Biochemist: What is the target, and where does the binder sit?

Structural biologist: It is a phospholipase C/D domain-containing protein from Paenibacillus, possibly just one domain. The site is mostly helical, with some loops. All structures here are modeled, and the binding outcomes drawn from them are predictions, not measurements.

Biochemist: The target sequence is: MPWPMVHFAIASELISEPSPELLLGSLAPDSIHVRTNTRTEKAKTHLMAEAGRFATDEELEAFFESNKKLAYSDPKFMQYLCGYIAHIYTDRVWTFDIYPTYEVHPNGRSVYTQDVSKLEFMILRNWDGAREWLNELNVGRAFDLGGLLNLRCISIGERNLSF

The starting 91-residue minibinder is: MYKAFLALNSGENLSELKEKIKKLSSEDAEASLEEIKSVMREALSNFLSEEVVDEIIEDFEERLEEGGGAVSQIFVMVDGKRFFLMLEEED

Co-folded model of the target and the binder:
Amino acid sequence: MPWPMVHFAIASELISEPSPELLLGSLAPDSIHVRTNTRTEKAKTHLMAEAGRFATDEELEAFFESNKKLAYSDPKFMQYLCGYIAHIYTDRVWTFDIYPTYEVHPNGRSVYTQDVSKLEFMILRNWDGAREWLNELNVGRAFDLGGLLNLRCISIGERNLSF
Amino acid sequence: MYKAFLALNSGENLSELKEKIKKLSSEDAEASLEEIKSVMREALSNFLSEEVVDEIIEDFEERLEEGGGAVSQIFVMVDGKRFFLMLEEED
Repeated sequence: MPWPMVHFAIASELISEPSPELLLGSLAPDSIHVRTNTRTEKAKTHLMAEAGRFATDEELEAFFESNKKLAYSDPKFMQYLCGYIAHIYTDRVWTFDIYPTYEVHPNGRSVYTQDVSKLEFMILRNWDGAREWLNELNVGRAFDLGGLLNLRCISIGERNLSF
Repeated sequence: MYKAFLALNSGENLSELKEKIKKLSSEDAEASLEEIKSVMREALSNFLSEEVVDEIIEDFEERLEEGGGAVSQIFVMVDGKRFFLMLEEED
């Protein structure tokens, strides 16, 4: 799975000056409800019908449609929602197109972790405006997506803590 | 030693902590794990209980060990308060 700076880089490619809400939405699916099975909660926040099965394009469109009334009336929510959906698309592409190249190596998991770590700092240091994205993340408005997301979340690498 | 980048959304009366964060996040700075854990504890204690903060820091250390010193990242968001940390081990 990609880490935060990759999601921000994707957001910056979607909109040339990403808003705080776009950036925050692009991390939001990794913000899971504490105190429950983290794998089950991660599937819910990633709009998976069951763990390990990514949402189809039709399911993502349905998710947008179910939120479109607020999205068209609140520009900040529209940005947050777009970031949210973009995160899920990115996860799907990464899982099917990027991660398999690591599975063919004897130490693939370790090499993957090292490469993703380097990529994160490479983006932070070399993408125009990347440090500003992190400051913008701190001022963006978060939204409650109908109980999919608790505004109390903690994400650490590929693992989330229960509280 | 680690290169770190930290961010904390603004809270009142946190100017000293924000200066520590700014210093640690500078491109030329390096910090020990103990310095980073001290700043994490100070920042997170503004909006989480001591027990939760202890658990976060313990899991963070575990992930660093499992990753063989690879970069670990933390993003915490509780009731509109946010903390972000990236770090990379320097050899």

What does binder substitution R63E do?

Structural biologist: R63, in helix 3, lies against target R159 and hydrogen-bonds to its backbone. Predicted binding is essentially unchanged, so the parent, our best design so far, stays. Glutamate rests on target I156 and R159, suggesting the hydrogen bond is dispensable.

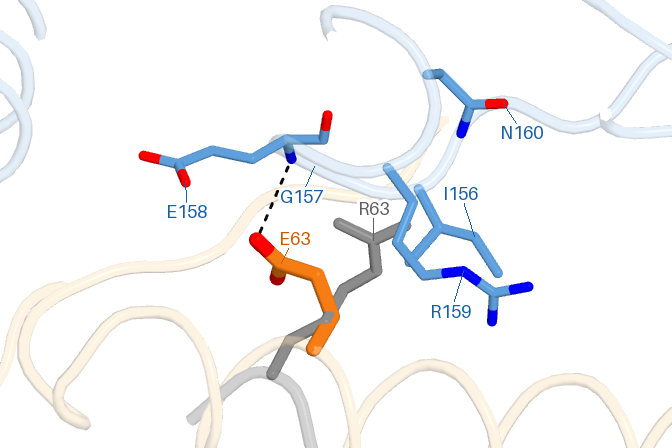
R63E near target I156 and R159, with the old side chain gray, the new one orange and target residues blue. Dashes in these pictures mark polar contacts in a single prediction; the text goes by what most predictions agree on, which may be fewer bonds.

Biochemist: And L8F/V71S/F84L?

Structural biologist: L8 grazes target N138, V71 contacts S117 and F121, and F84 contacts P4 and L134. The predicted effect is positive, making this the parent. Binder F8 forms a backbone hydrogen bond to N138, S71 hydrogen-bonds to S117, and L84 keeps P4. The added polar contacts may help, but no substitution is isolated.

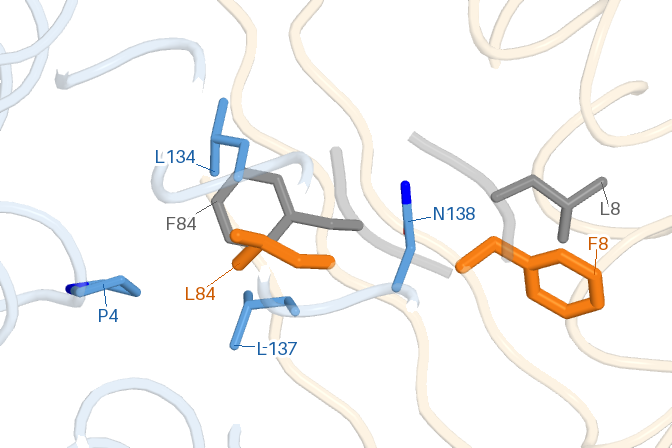
F84L and L8F with target P4, L134, L137 and N138.

Biochemist: What about F8S/E51Y?

Structural biologist: Binder F8 has that bond to target N138, while E51 has no steady contact. The pair is predicted to weaken binding and is dropped. The pose shifts, serine only brushes N138, and Y51 finds no partner. Perhaps the ring helps position the backbone.

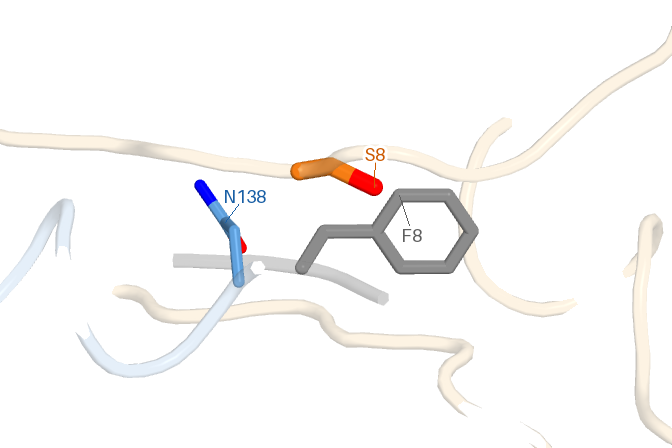
F8S beside target N138.

Biochemist: How does F5Y/D79L fare?

Structural biologist: F5, in strand 1, sits against target F121, L124 and R131; loop residue D79 skims N150. Predicted binding weakens sharply, so the parent stays. The model cannot place this binder reliably, leaving no contacts to explain why.

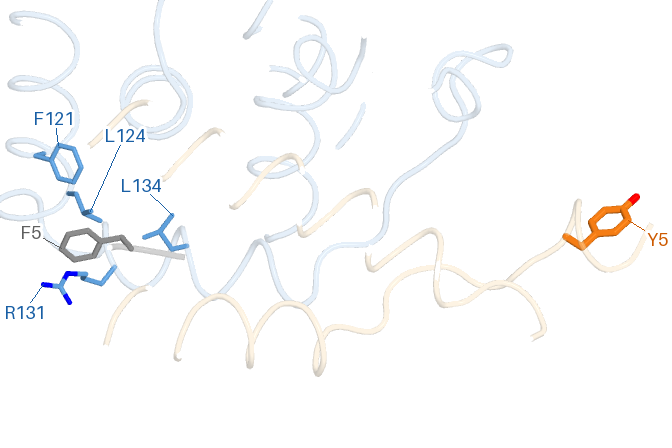
F5Y laid onto the parent's pose, with target F121, L124, R131 and L134.

Biochemist: And F5Y/F60Y?

Structural biologist: F5 starts from the same contacts, and F60 grazes target I156. The predicted effect is neutral, and we keep the parent. Y5 meets target F121, L124 and L134, while Y60 has no steady contact. Tyrosine seems tolerated at position 5, casting suspicion on D79L in the previous design.

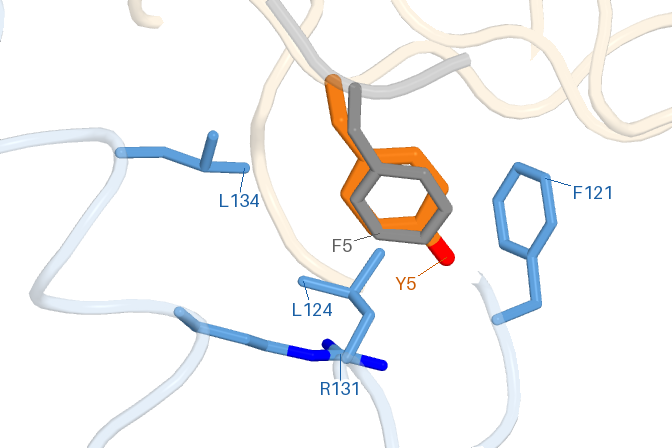
F5Y among target F121, L124, R131 and L134.

Biochemist: What happens with L14D/E30R?

Structural biologist: Both are binder loop residues without steady target contacts. The pair is predicted to strengthen binding and carries forward. Neither new residue engages the target either, so contacts do not explain the gain.

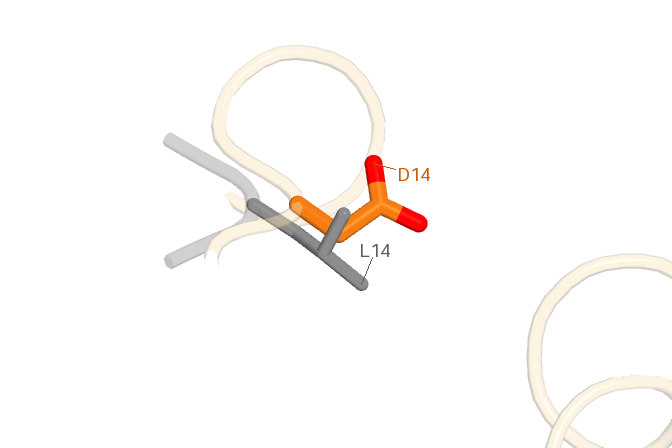
L14D, with no target residue near enough to draw.

Biochemist: And L6Y alone?

Structural biologist: L6, in strand 1, has no steady partner on the target. The predicted effect is positive, so Y6 joins the parent. It only brushes target L134, and the pose shifts, losing contacts including binder Q73's hydrogen bond to target E120. The benefit belongs to this substitution, but its mechanism is unclear.

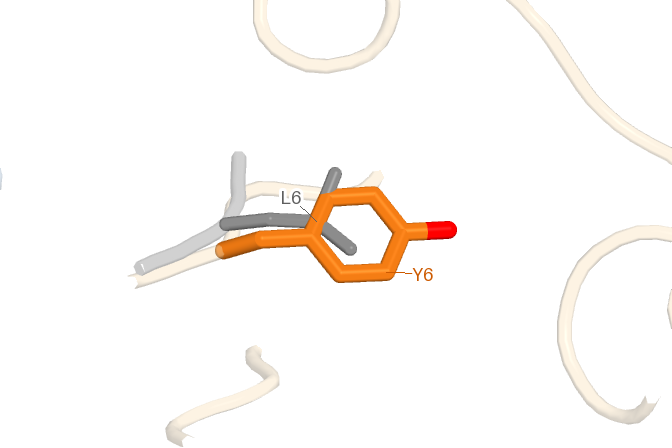
L6Y, with no target residue within drawing range.

Biochemist: What of F8H/L87N?

Structural biologist: Binder F8 bonds through its backbone to target N138, and L87 grazes F121. The predicted effect is strongly negative, and both are discarded. No dependable pose emerges. Making two hydrophobic strand residues polar might unsettle the binder's sheet.

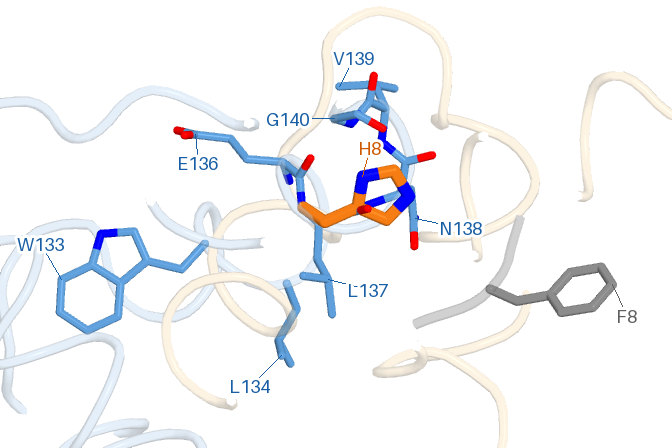
F8H laid onto the parent's pose, near target L134, L137 and N138.

Biochemist: How about F5L/N9E?

Structural biologist: F5 contacts target F121, L124 and R131; N9 leans on N138 and hydrogen-bonds to its backbone. This is predicted to weaken binding greatly, so the parent stands. In a shifted pose, L5 still reaches F121 and L124, but E9 disengages and binder F8 loses its bond to N138. Glutamate lacks asparagine's side-chain hydrogen-bond donor, which may matter, though the lost ring could too.

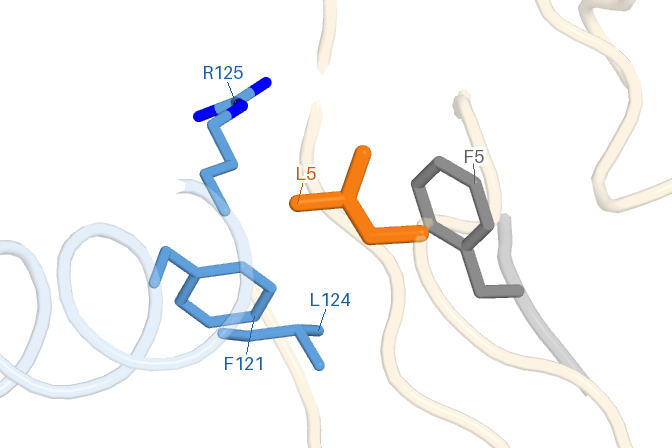
F5L with target F121, L124 and R125, the old binder laid onto the new pose.

Biochemist: And S71V/E88D?

Structural biologist: S71 hydrogen-bonds to target S117, while E88 touches F121 and forms a salt bridge with R125. Predicted binding falls steeply, and neither is kept. V71 contacts S117 and F121 without the hydrogen bond, and D88 retains the bridge. The pose shifts, and binder L84 leaves target P4 and L137. Either added bulk or the shorter acid could be responsible.

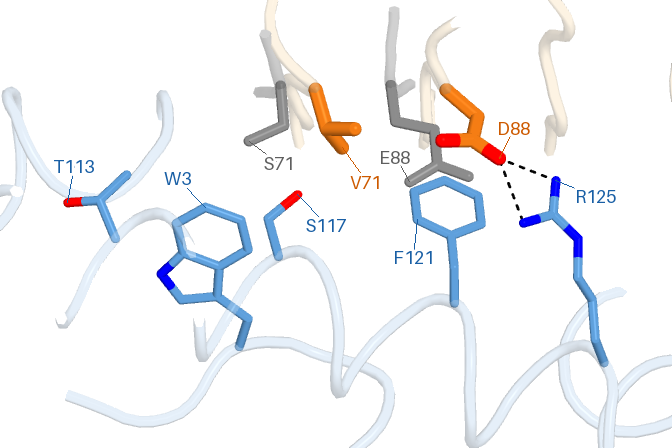
S71V and E88D with target W3, T113, S117, F121 and R125.

Biochemist: What does F75V/D79E do?

Structural biologist: F75, in strand 2, rests on target L27 and S31; D79 has no steady contact. Predicted binding is about the same, so the parent stays. The pose shifts, with V75 touching target P4 and L27 and making a backbone hydrogen bond with S155; E79 remains free. A smaller hydrophobic residue apparently suffices at 75.

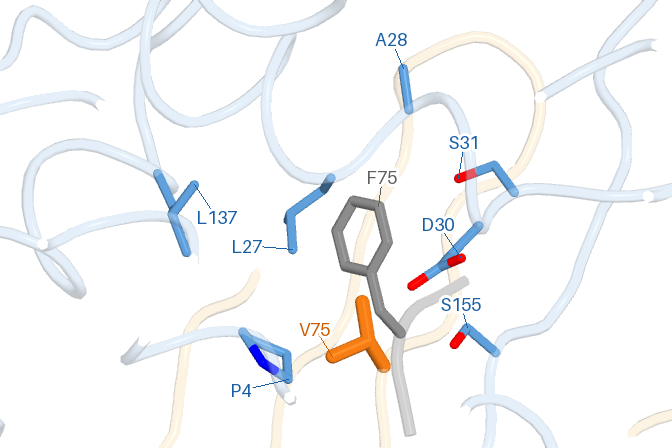
F75V near target P4, L27, S31 and S155.

Biochemist: And D59H/D79Q/M86F?

Structural biologist: D59 touches target R35, D79 is free, and M86, in strand 3, contacts M5 and F121. The predicted effect is negative, so the set is dropped. H59 meets target I32, Q79 stays free, and F86 spreads across P4, M5, F121, L124 and L134. More contact brings no net benefit here, perhaps through crowding or the loss of two acids.

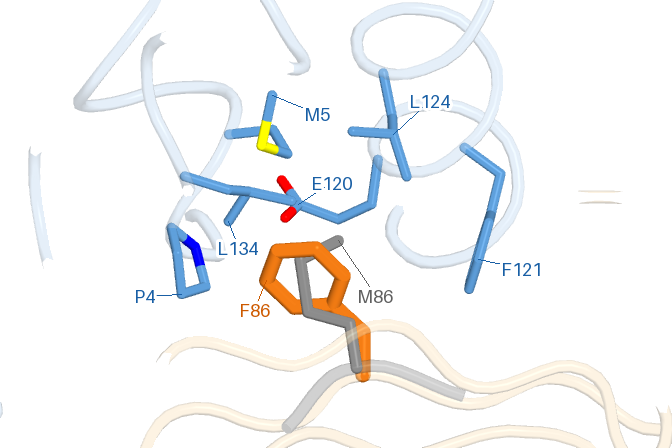
M86F among target P4, M5, F121, L124 and L134.

Biochemist: What about F5Y/N13D/G67A/M86A?

Structural biologist: F5 contacts target F121, L124 and R131, and M86 contacts M5 and F121; N13 and G67 have no steady partners. Together they are predicted to strengthen binding, giving a new parent. Y5 now contacts target M5, F121, L124 and L134 and hydrogen-bonds to E120. A86 and A67 only graze the target, and D13 stays free. Since F5Y brought no gain alongside M86, alanine may make room for the tyrosine, though that pairing is not isolated. Binder S71 loses its hydrogen bond, and E88 its salt bridge.

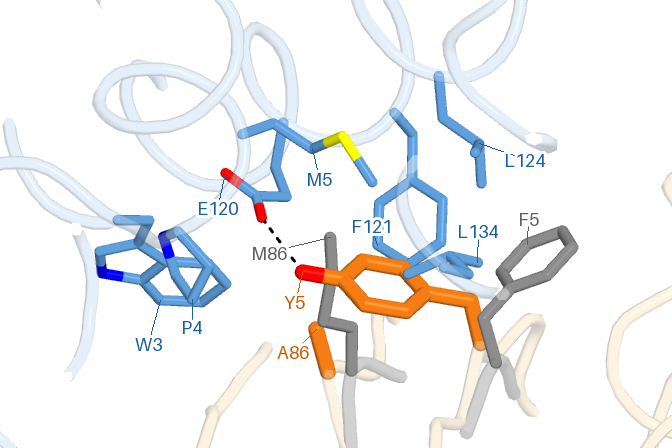
F5Y and M86A with target M5, E120, F121, L124 and L134.

Biochemist: And S71L?

Structural biologist: S71 now just brushes target W3, T113 and S117. Leucine is predicted to weaken binding severely, so serine stays. L71 presses on W3, while binder Y5 loses target M5 and binder K3 loses F121. Bulk here probably disturbs the neighboring fit, consistent with the earlier design containing S71V.

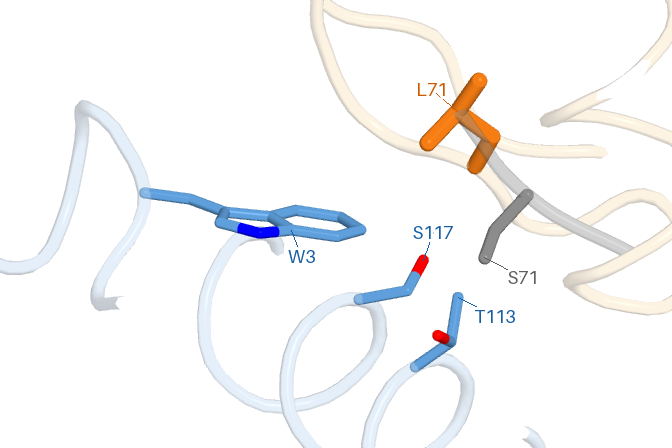
S71L beside target W3, T113 and S117.

Biochemist: How does N9I/F75L/M77N fare?

Structural biologist: N9 hydrogen-bonds to target N138's backbone, F75 contacts L27 and S31, and M77 contacts L24, A28 and A142. The predicted effect is heavily negative, leaving the parent in place. The pose is too uncertain to read. Isoleucine cannot make N9's side-chain bond, and asparagine seems ill suited to M77's nonpolar patch, but the blame cannot be divided.

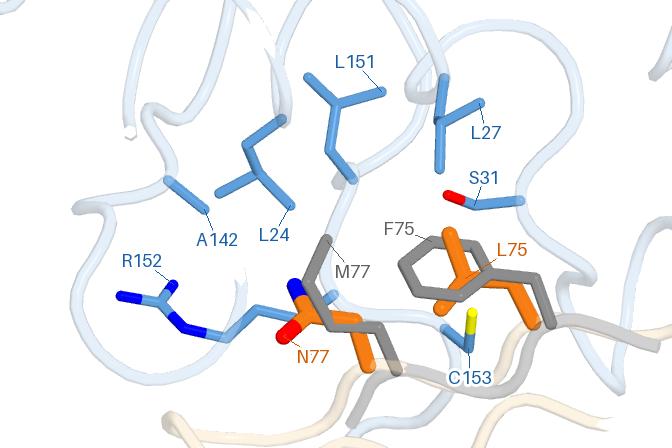
F75L and M77N with target L24, L27, S31 and A142.

Biochemist: And E55D/E88R?

Structural biologist: E55 forms a salt bridge with target R35. E88 lies along S117, K118 and F121, hydrogen-bonding to S117 and K118's backbone. The pair is predicted to strengthen binding and becomes the parent. D55 disengages, while R88 keeps that packing and hydrogen-bonds to target S117 and to Q114's side chain and backbone. Arginine's reach and multiple donors plausibly help, though D55 may contribute.

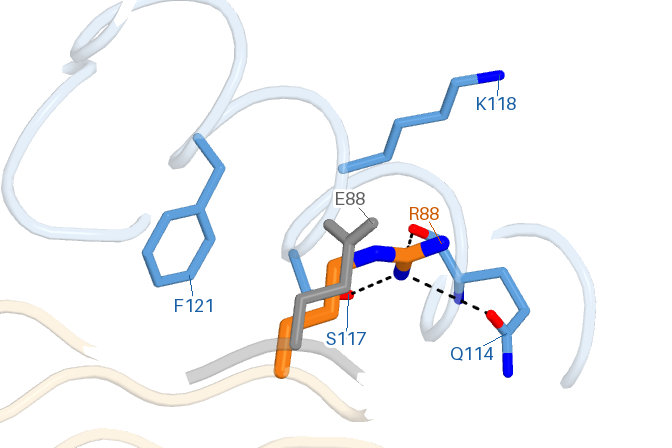
E88R along target Q114, S117, K118 and F121.

Biochemist: Which design is best overall?

Structural biologist: That one, with a confidently modeled interface and far stronger predicted binding than the start. It carries F5Y/L6Y/L8F/N13D/L14D/E30R/E55D/G67A/V71S/F84L/M86A/E88R.

Its sequence is: MYKAYYAFNSGEDDSELKEKIKKLSSEDARASLEEIKSVMREALSNFLSEEVVDDIIEDFEERLEEAGGASSQIFVMVDGKRFLLALREED

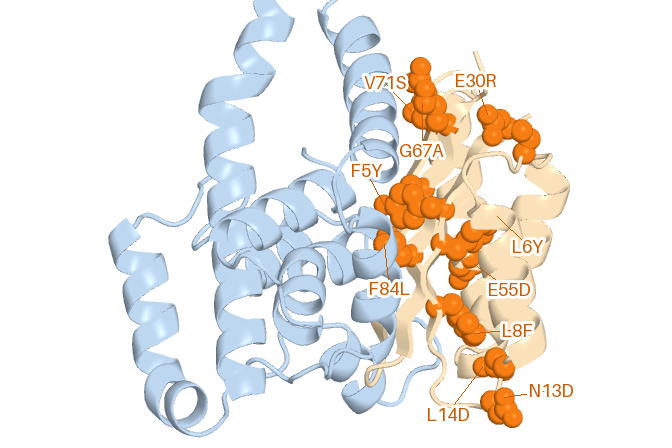
The final complex, with the target pale blue, the binder pale orange and side chains differing from the start as orange spheres.

Biochemist: So what does this target want from a binder?

Structural biologist: The predictions favor a sheet with nonpolar contacts flanked by hydrogen bonds. Binder Y5 covers target M5, F121 and L124 and bonds to E120, with a small residue at 86 nearby. Hydrophobic residues at binder 75, 77 and 84 cover target P4, L24, L27 and A28. Binder F8 and N9 hold target N138, R82 bonds to the backbone of L137 and G140, and a long donor at 88 reaches Q114 and S117. Tyrosine is favored at binder 6 and serine at 71.

The clearest thing to avoid is leucine's bulk at binder 71. On weaker evidence, from combined substitutions, the predictions also disfavor polar residues at 8, 77 and 87, replacing N9, leucine at 79 and phenylalanine at 86.